# Side-chain replacements in a minibinder against glutamyl-tRNA amidotransferase

The target is glutamyl-tRNA amidotransferase from an unclassified member of the Spirochaetota, possibly a single domain of it.

Target sequence: MNLLERIEAGMKEALKSGDRDRSETLKMLKSDMMYEKGKTGKDLTEEQMQESVMRGAKRRKESIREYDAAGRKDLSDKEAVELKIIEEFLPAQMSPEEIEKAVDKILSSAGEVSQKDFGKIMGMASKELKGKADGAIIKEIVQKRLEGK

Starting binder: GIQRALKRLPPEGQAPVQEVIELWEGLPPEERAKAKTPFEQVVAIIELFEKIKKETGLSKEEVPSIIRNLYRLMRYVLEEEEAQ

Predicted structure:
Amino acid sequence: MNLLERIEAGMKEALKSGDRDRSETLKMLKSDMMYEKGKTGKDLTEEQMQESVMRGAKRRKESIREYDAAGRKDLSDKEAVELKIIEEFLPAQMSPEEIEKAVDKILSSAGEVSQKDFGKIMGMASKELKGKADGAIIKEIVQKRLEGK
Amino acid sequence: GIQRALKRLPPEGQAPVQEVIELWEGLPPEERAKAKTPFEQVVAIIELFEKIKKETGLSKEEVPSIIRNLYRLMRYVLEEEEAQ
């Protein structure tokens, strides 16, 4: 099942079980994908579906920061519930060790590299690990691996 | 349409979203003509609000609620168009 099909199945289950937080959150994720489809006129790829879900998670994280800054923990907690639901539909997040192994594999396939290749290696790693790893962690690991080269 | 979908929002969210709609309606007609369907109009309204937020650095407790309700508005308009 692709990501959209998983979200639709989750919506139906949540409606049957009366889980309003889940059903409403998943309805929003579906409409977010339709927003992206409307911009291009084409069916979304699996990668684009993941990007849409990641943007939905990002919006919740931003809301949490805004509500926390305003002292509105009641609203921040509600956003956190939705964020947890959304994260169920993202790829499992890689540990730093898993990210290191993936970066090492990329470096081994790239041949001889130096610090001047940082942008190229970072681009390759970011694309391969998209949605599964924090970009800041990827950057730190690539920087360490290219250090002194 | 948009006004029908607006009434589906939580009552406390209707006025703030209406204000954003009115900002978009205040743009020159040639700007508004780019969005022909209600769905395209809501997309444009969302993009306008995001631009204003970015350019002004707007950071208030109302902003997350407005953004959430704009996306709900988009969902409701889309549902109406799909039902036709």

All structures and effects on binding are computed, so they are plausible estimates and not measurements.

## Around target M28 and Y35

The first round makes the binder replacement R72L, and predicted affinity is far up on the starting design. The arginine rests against target M28, whereas the leucine only grazes it, so closer packing does not explain the gain. One possibility is that it helps to remove a positive charge from a helix face that also carries binder R68 and R75. R72L is carried forward, and this design becomes the parent, the best so far and the basis for comparison.

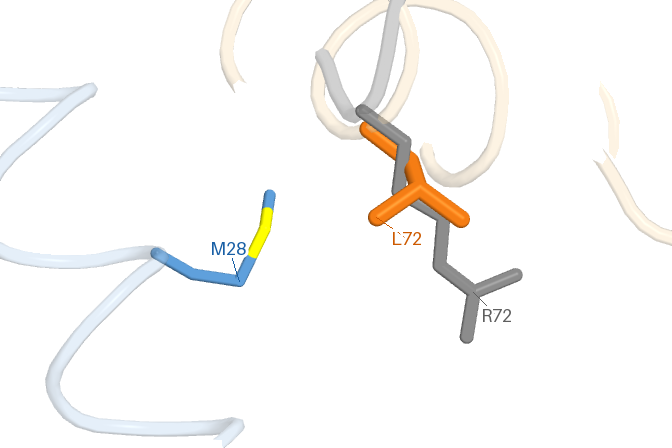
R72L beside target M28, with the old side chain in gray, the new one in orange and the target residue in blue. Only one of the repeated predictions is pictured each time, with dashes for its possible hydrogen bonds; the text follows the consensus of the predictions, so the two can differ.

Here V43Y lowers predicted binding. On binder helix 4, the valine lies against target Y35, and the tyrosine keeps that contact while extending to target K39. The added reach brings no benefit, perhaps because a large ring fits less comfortably beside Y35 than a compact side chain does. The parent keeps V43.

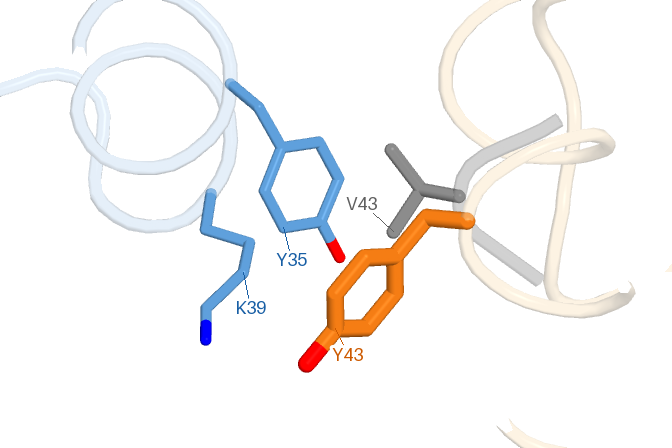
V43Y with target Y35 and K39.

When M74H is introduced into the parent, modelled binding declines sharply. The methionine, on binder helix 5, sits against target S31 and Y35, while the histidine variant cannot be placed reliably on the target. A flexible, nonpolar chain probably follows this surface better than a rigid, polar ring. M74 stays.

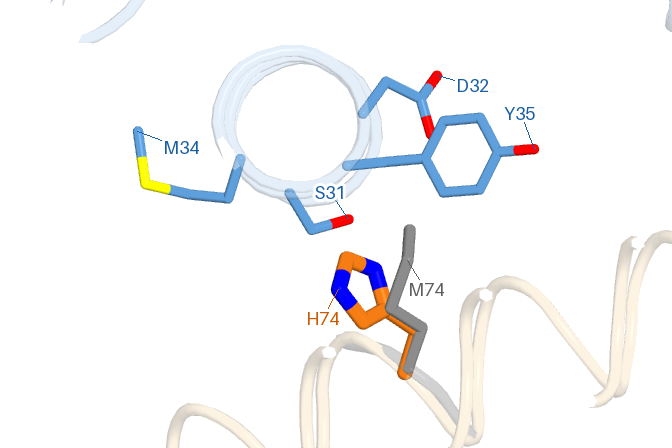
M74H laid onto the parent's pose, with target S31, D32, M34 and Y35.

## Toward target R59, E79 and E82

The next round pairs R68K with E79N, and predicted affinity is down. Like the arginine, binder K68 forms salt bridges with target E79 and E82 and lies near target R60, though it is no longer close to target K78. Binder position 79 gives up a marginal contact with target K27, and binder R75 no longer has its charge near that lysine. With the bridges intact, the contacts offer no clear explanation, and this round cannot separate the two replacements. Both are dropped.

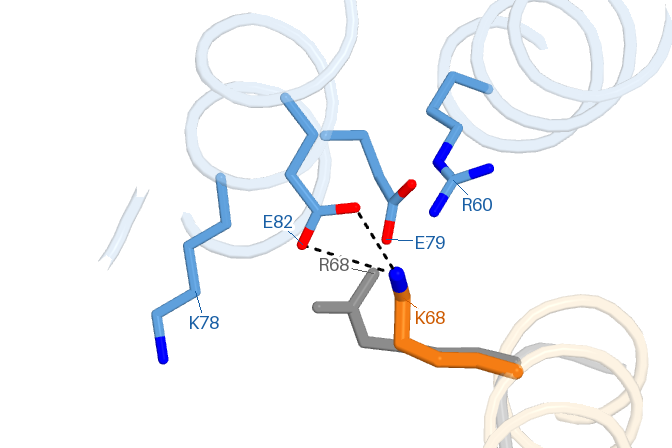
R68K among target R60, K78, E79 and E82.

Here E47W and Y71T together lower predicted binding by a wide margin. In the parent, binder E47 brushes target Y35 and K39, and binder Y71 lies against target R59. The variant has no dependable bound arrangement. Threonine may be too short to reach R59, or tryptophan too bulky near Y35, but neither is tested alone. The parent is unchanged.

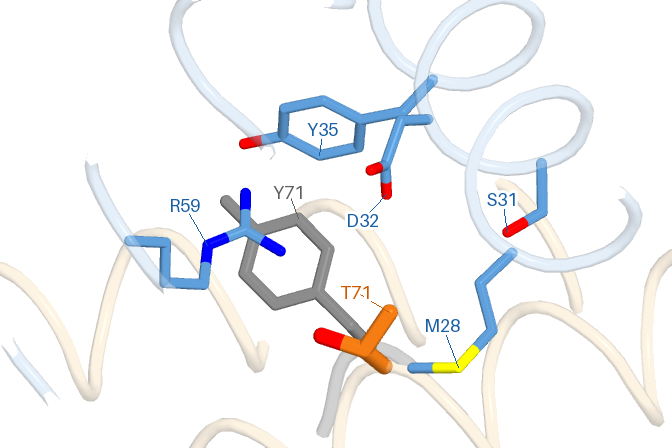
Y71T with target M28, S31, D32, Y35 and R59.

When R68V goes into the parent, expected binding declines steeply. Binder R68 pairs with target E79 and E82 despite the nearby positive charges of target R60 and K78, and the valine variant finds no convincing position on the target. Valine has neither the length nor the charge to make those salt bridges, which suggests that they help anchor the helix. R68 stays.

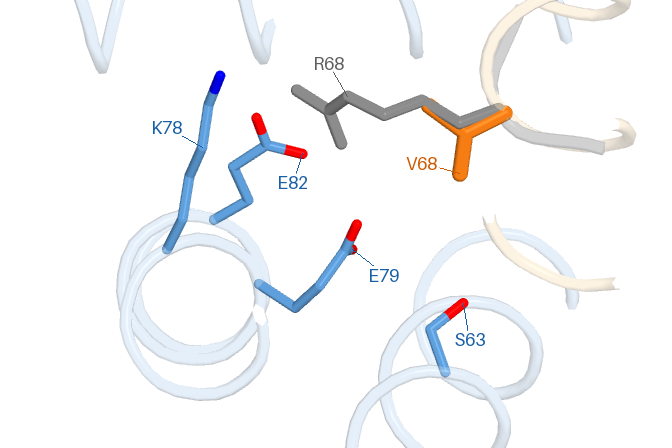
R68V laid onto the parent's pose, with target S63, K78, E79 and E82.

## The patches at target Y67 and E24

For the replacement E61V, predicted affinity is up. Near the start of binder helix 5, the glutamate rests on target A70, whereas the valine settles against target Y67. Binder P64 also loses its contact with target E66. A small hydrophobic group plausibly suits the aromatic ring of Y67 and costs less to remove from water than a carboxylate. E61V joins R72L in the parent.

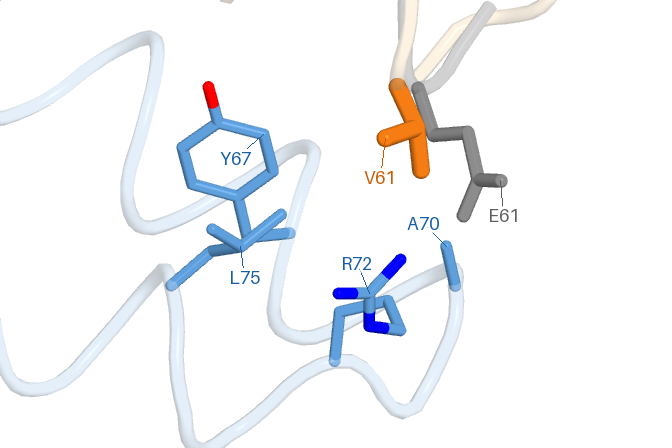
E61V with target Y67, A70, R72 and L75.

Here R75Y lowers computed binding. Binder R75 makes both a salt bridge to target E24 and a hydrogen bond to its backbone, while lying along target K27, M28 and S31. The tyrosine contacts only target M11 and K27.

Other contacts shift too: binder E47 meets target Y35, and binder R68 and Y71 meet target M28. Meanwhile binder P64 leaves target S63, binder L78 leaves target S31, and binder S65 loses its backbone hydrogen bond to target Y67. The new packing apparently cannot make up for these losses and the missing link to E24, so R75 is retained.

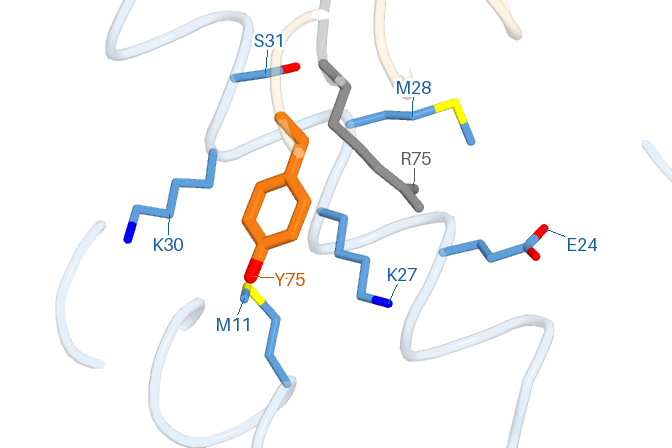
R75Y with target M11, E24, K27, M28, K30 and S31.

When R75Q is introduced instead, predicted binding falls far below that of the parent. The glutamine still touches target K27 but loses the arginine's contacts with target E24, M28 and S31. New contacts from binder I46, Y71 and L72 to target Y35, D32 and M28, respectively, do not compensate. Polarity alone seems insufficient here without arginine's reach and charge, and the replacement is dropped.

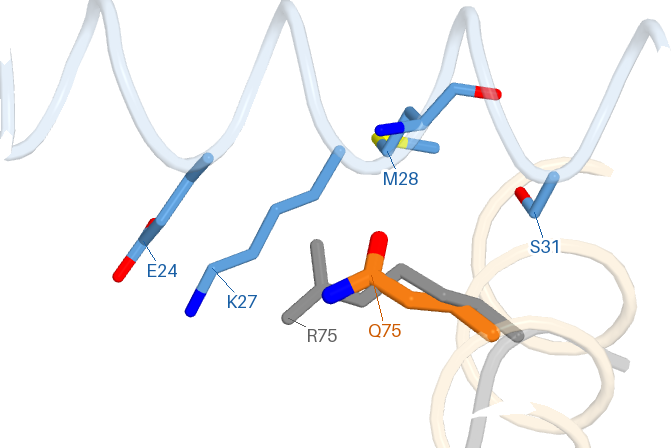
R75Q with target E24, K27, M28 and S31.

This round combines E47Y and V61Y, and predicted affinity is far down. Binder position 47 only skims target Y35 with either side chain. At position 61, the valine's packing against target Y67 gives way to glancing contacts with target Y67 and A70. Binder I46 and P64 do gain contacts, with target Y35 and E66 respectively. A poor fit of the larger ring at 61 is a reasonable suspect, although E47Y may contribute. Neither is kept.

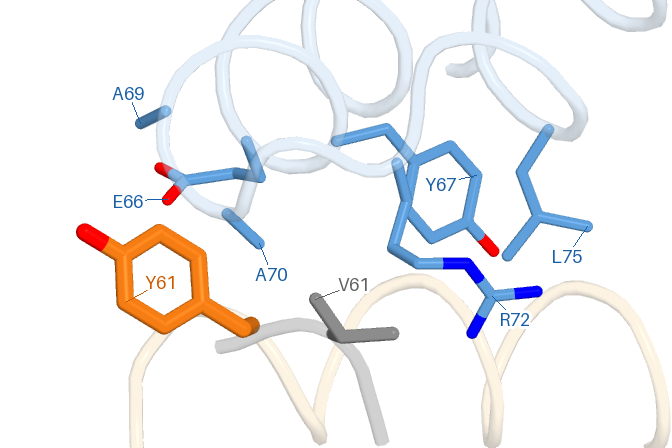
V61Y with target E66, Y67, A69, A70, R72 and L75.

Here V61W with R75H greatly lowers modelled binding. The pair removes both the valine that sits on target Y67 and the arginine that holds target E24, and no reliable complex emerges from which to read new contacts. Histidine is short and mostly neutral, so the result agrees with the other losses at binder position 75, but the bulky tryptophan could matter as well. The parent stands.

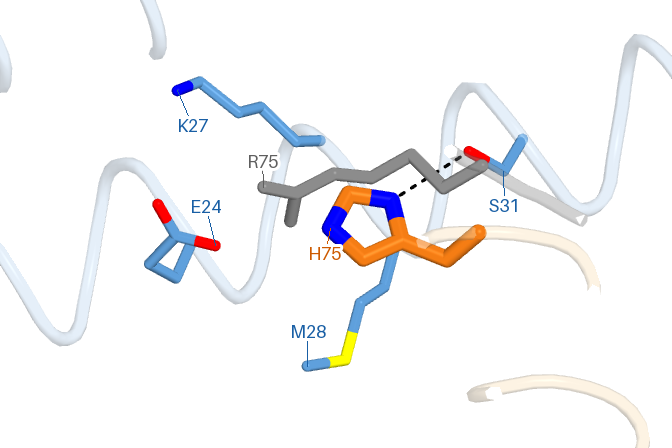
R75H with target E24, K27, M28 and S31.

## Along the target-facing side of binder helix 5

When P64I and Y71R enter the parent together, predicted binding improves. Binder I64 keeps the proline's contacts with target S63 and Y67 and adds target E66. Binder R71 lies against target R59 as the tyrosine does, and it gains a salt bridge to target D32, which may offset the closeness of the two positive charges.

Elsewhere, salt bridges form from binder K60 to target E66 and from binder E82 to target K30. Binder I46 meets target Y35, while the backbone hydrogen bond from binder S65 to target Y67 is lost. Broader packing and extra charge pairing could both help, so the credit belongs to the pair, and both are carried forward.

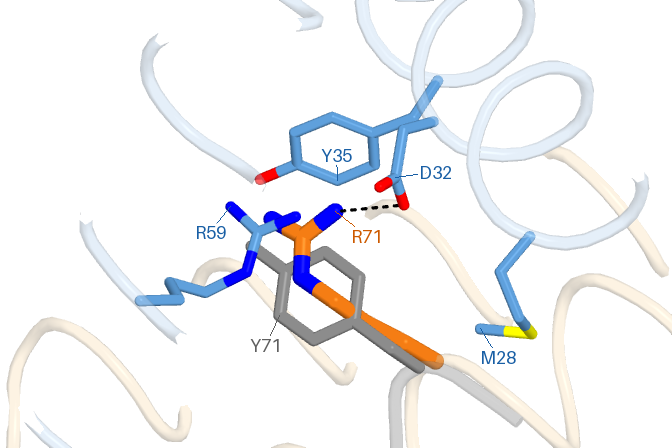
Y71R with target M28, D32, Y35 and R59.

For I46F combined with R75F, predicted affinity is sharply down. Either residue at binder position 46 rests on target Y35. Binder F75 lies against target M11, K27 and K30, but cannot make the arginine's polar bonds to target E24.

Binder R68 now bridges to target E24 and touches target M28, and binder R71 gains a backbone hydrogen bond with target S31, while binder M74 and L78 both leave that serine. The rearrangement is consistent with R75 setting the position of the helix, though the effect of I46F is not isolated. Both replacements are dropped.

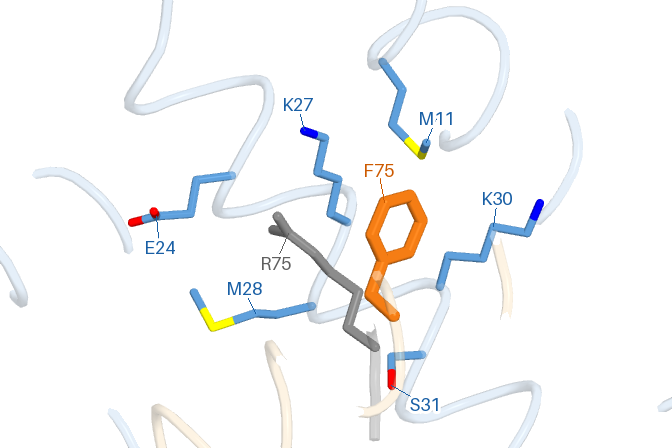
R75F with target M11, E24, K27, M28, K30 and S31.

Here L72W lowers expected binding. The leucine hardly reaches target M28, whereas the tryptophan presses against target E24 and M28, and the salt bridge from binder K60 to target E66 disappears. The large ring may nudge the helix out of its preferred position. As with arginine at this site, more contact with M28 goes with a poorer prediction, and L72 stays.

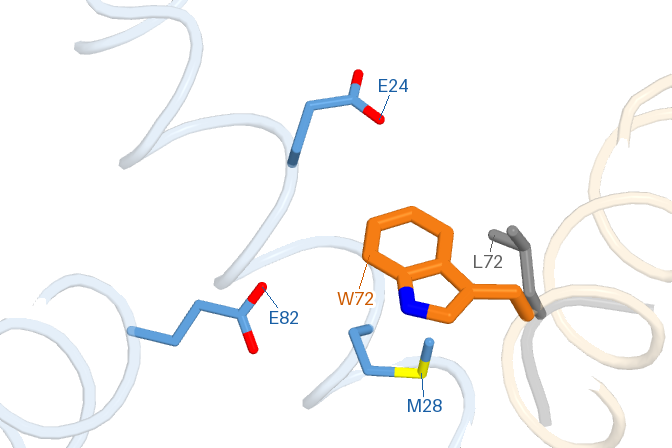
L72W with target E24, M28 and E82.

## The edge near target M34

When F39Y and E82K are introduced into the parent, predicted binding holds about steady. Binder F39 rests on target M34, while the tyrosine only brushes target M34 and Y35. The charge reversal at binder position 82 trades a salt bridge with target K30 for a faint contact with M34. Binder I46 also leaves target Y35, and binder M74 and L78 leave target S31. These contacts may contribute little, unless the two replacements offset each other. The parent is retained.

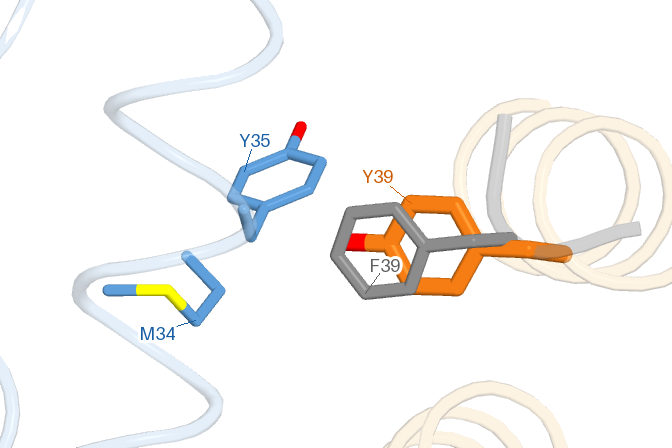
F39Y with target M34 and Y35.

For F39I alone, predicted affinity is essentially flat. The isoleucine loses the phenylalanine's contact with target M34 and finds no lasting partner. Binder V43 picks up target G38 and K39, while binder M74 loses target S31. The ring at position 39 appears dispensable, perhaps because neighbouring packing adjusts, but the replacement offers no advantage and is not kept.

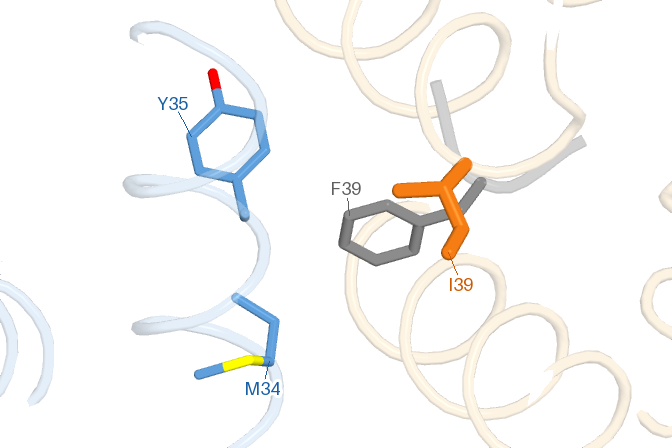
F39I with target M34 and Y35.

## The whole interface

The best design overall carries R72L, E61V, P64I and Y71R. It is predicted to bind far better than the starting design, and its interface is modelled with confidence.

Final binder: GIQRALKRLPPEGQAPVQEVIELWEGLPPEERAKAKTPFEQVVAIIELFEKIKKETGLSKVEVISIIRNLRLLMRYVLEEEEAQ

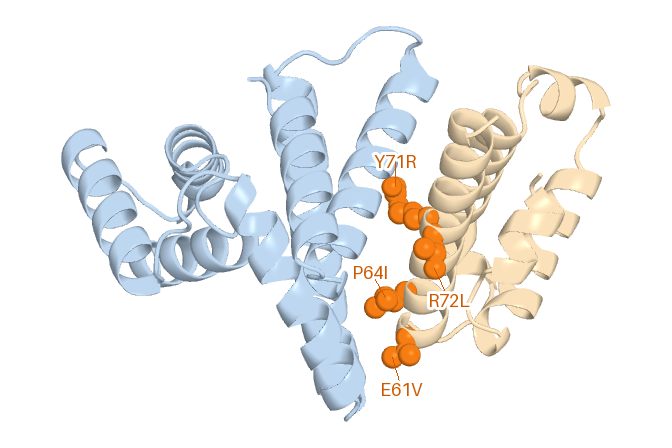
The final complex, with the target in pale blue, the binder in pale orange and the side chains that differ from the start as orange spheres.

The predictions favor an interface carried mainly by binder helix 5, with long, positive side chains reaching the target's acidic residues. Binder R68 pairs with target E79 and E82, and binder R75 holds both the side chain and the backbone of target E24. Every variant that replaces either arginine fares worse. Binder R71, bridging to target D32, is favored in combination with I64, which covers target S63, E66 and Y67.

Around these charges, the predictions favor nonpolar side chains of modest size: binder V61 against target Y67, binder M74 across target S31 and Y35, binder V43 beside that same Y35, and leucine at binder position 72. Binder position 39 is tolerant, and 82 may be as well.

The changes to avoid are a short nonpolar residue at binder position 68, glutamine or an aromatic ring at 75, histidine at 74, arginine at 72, and large rings at 43 and 72. Large rings at 47 and 61 are also suspect, although they appear only in paired replacements. Against this target, the predictions reward matched charge and suitable size more consistently than added contact.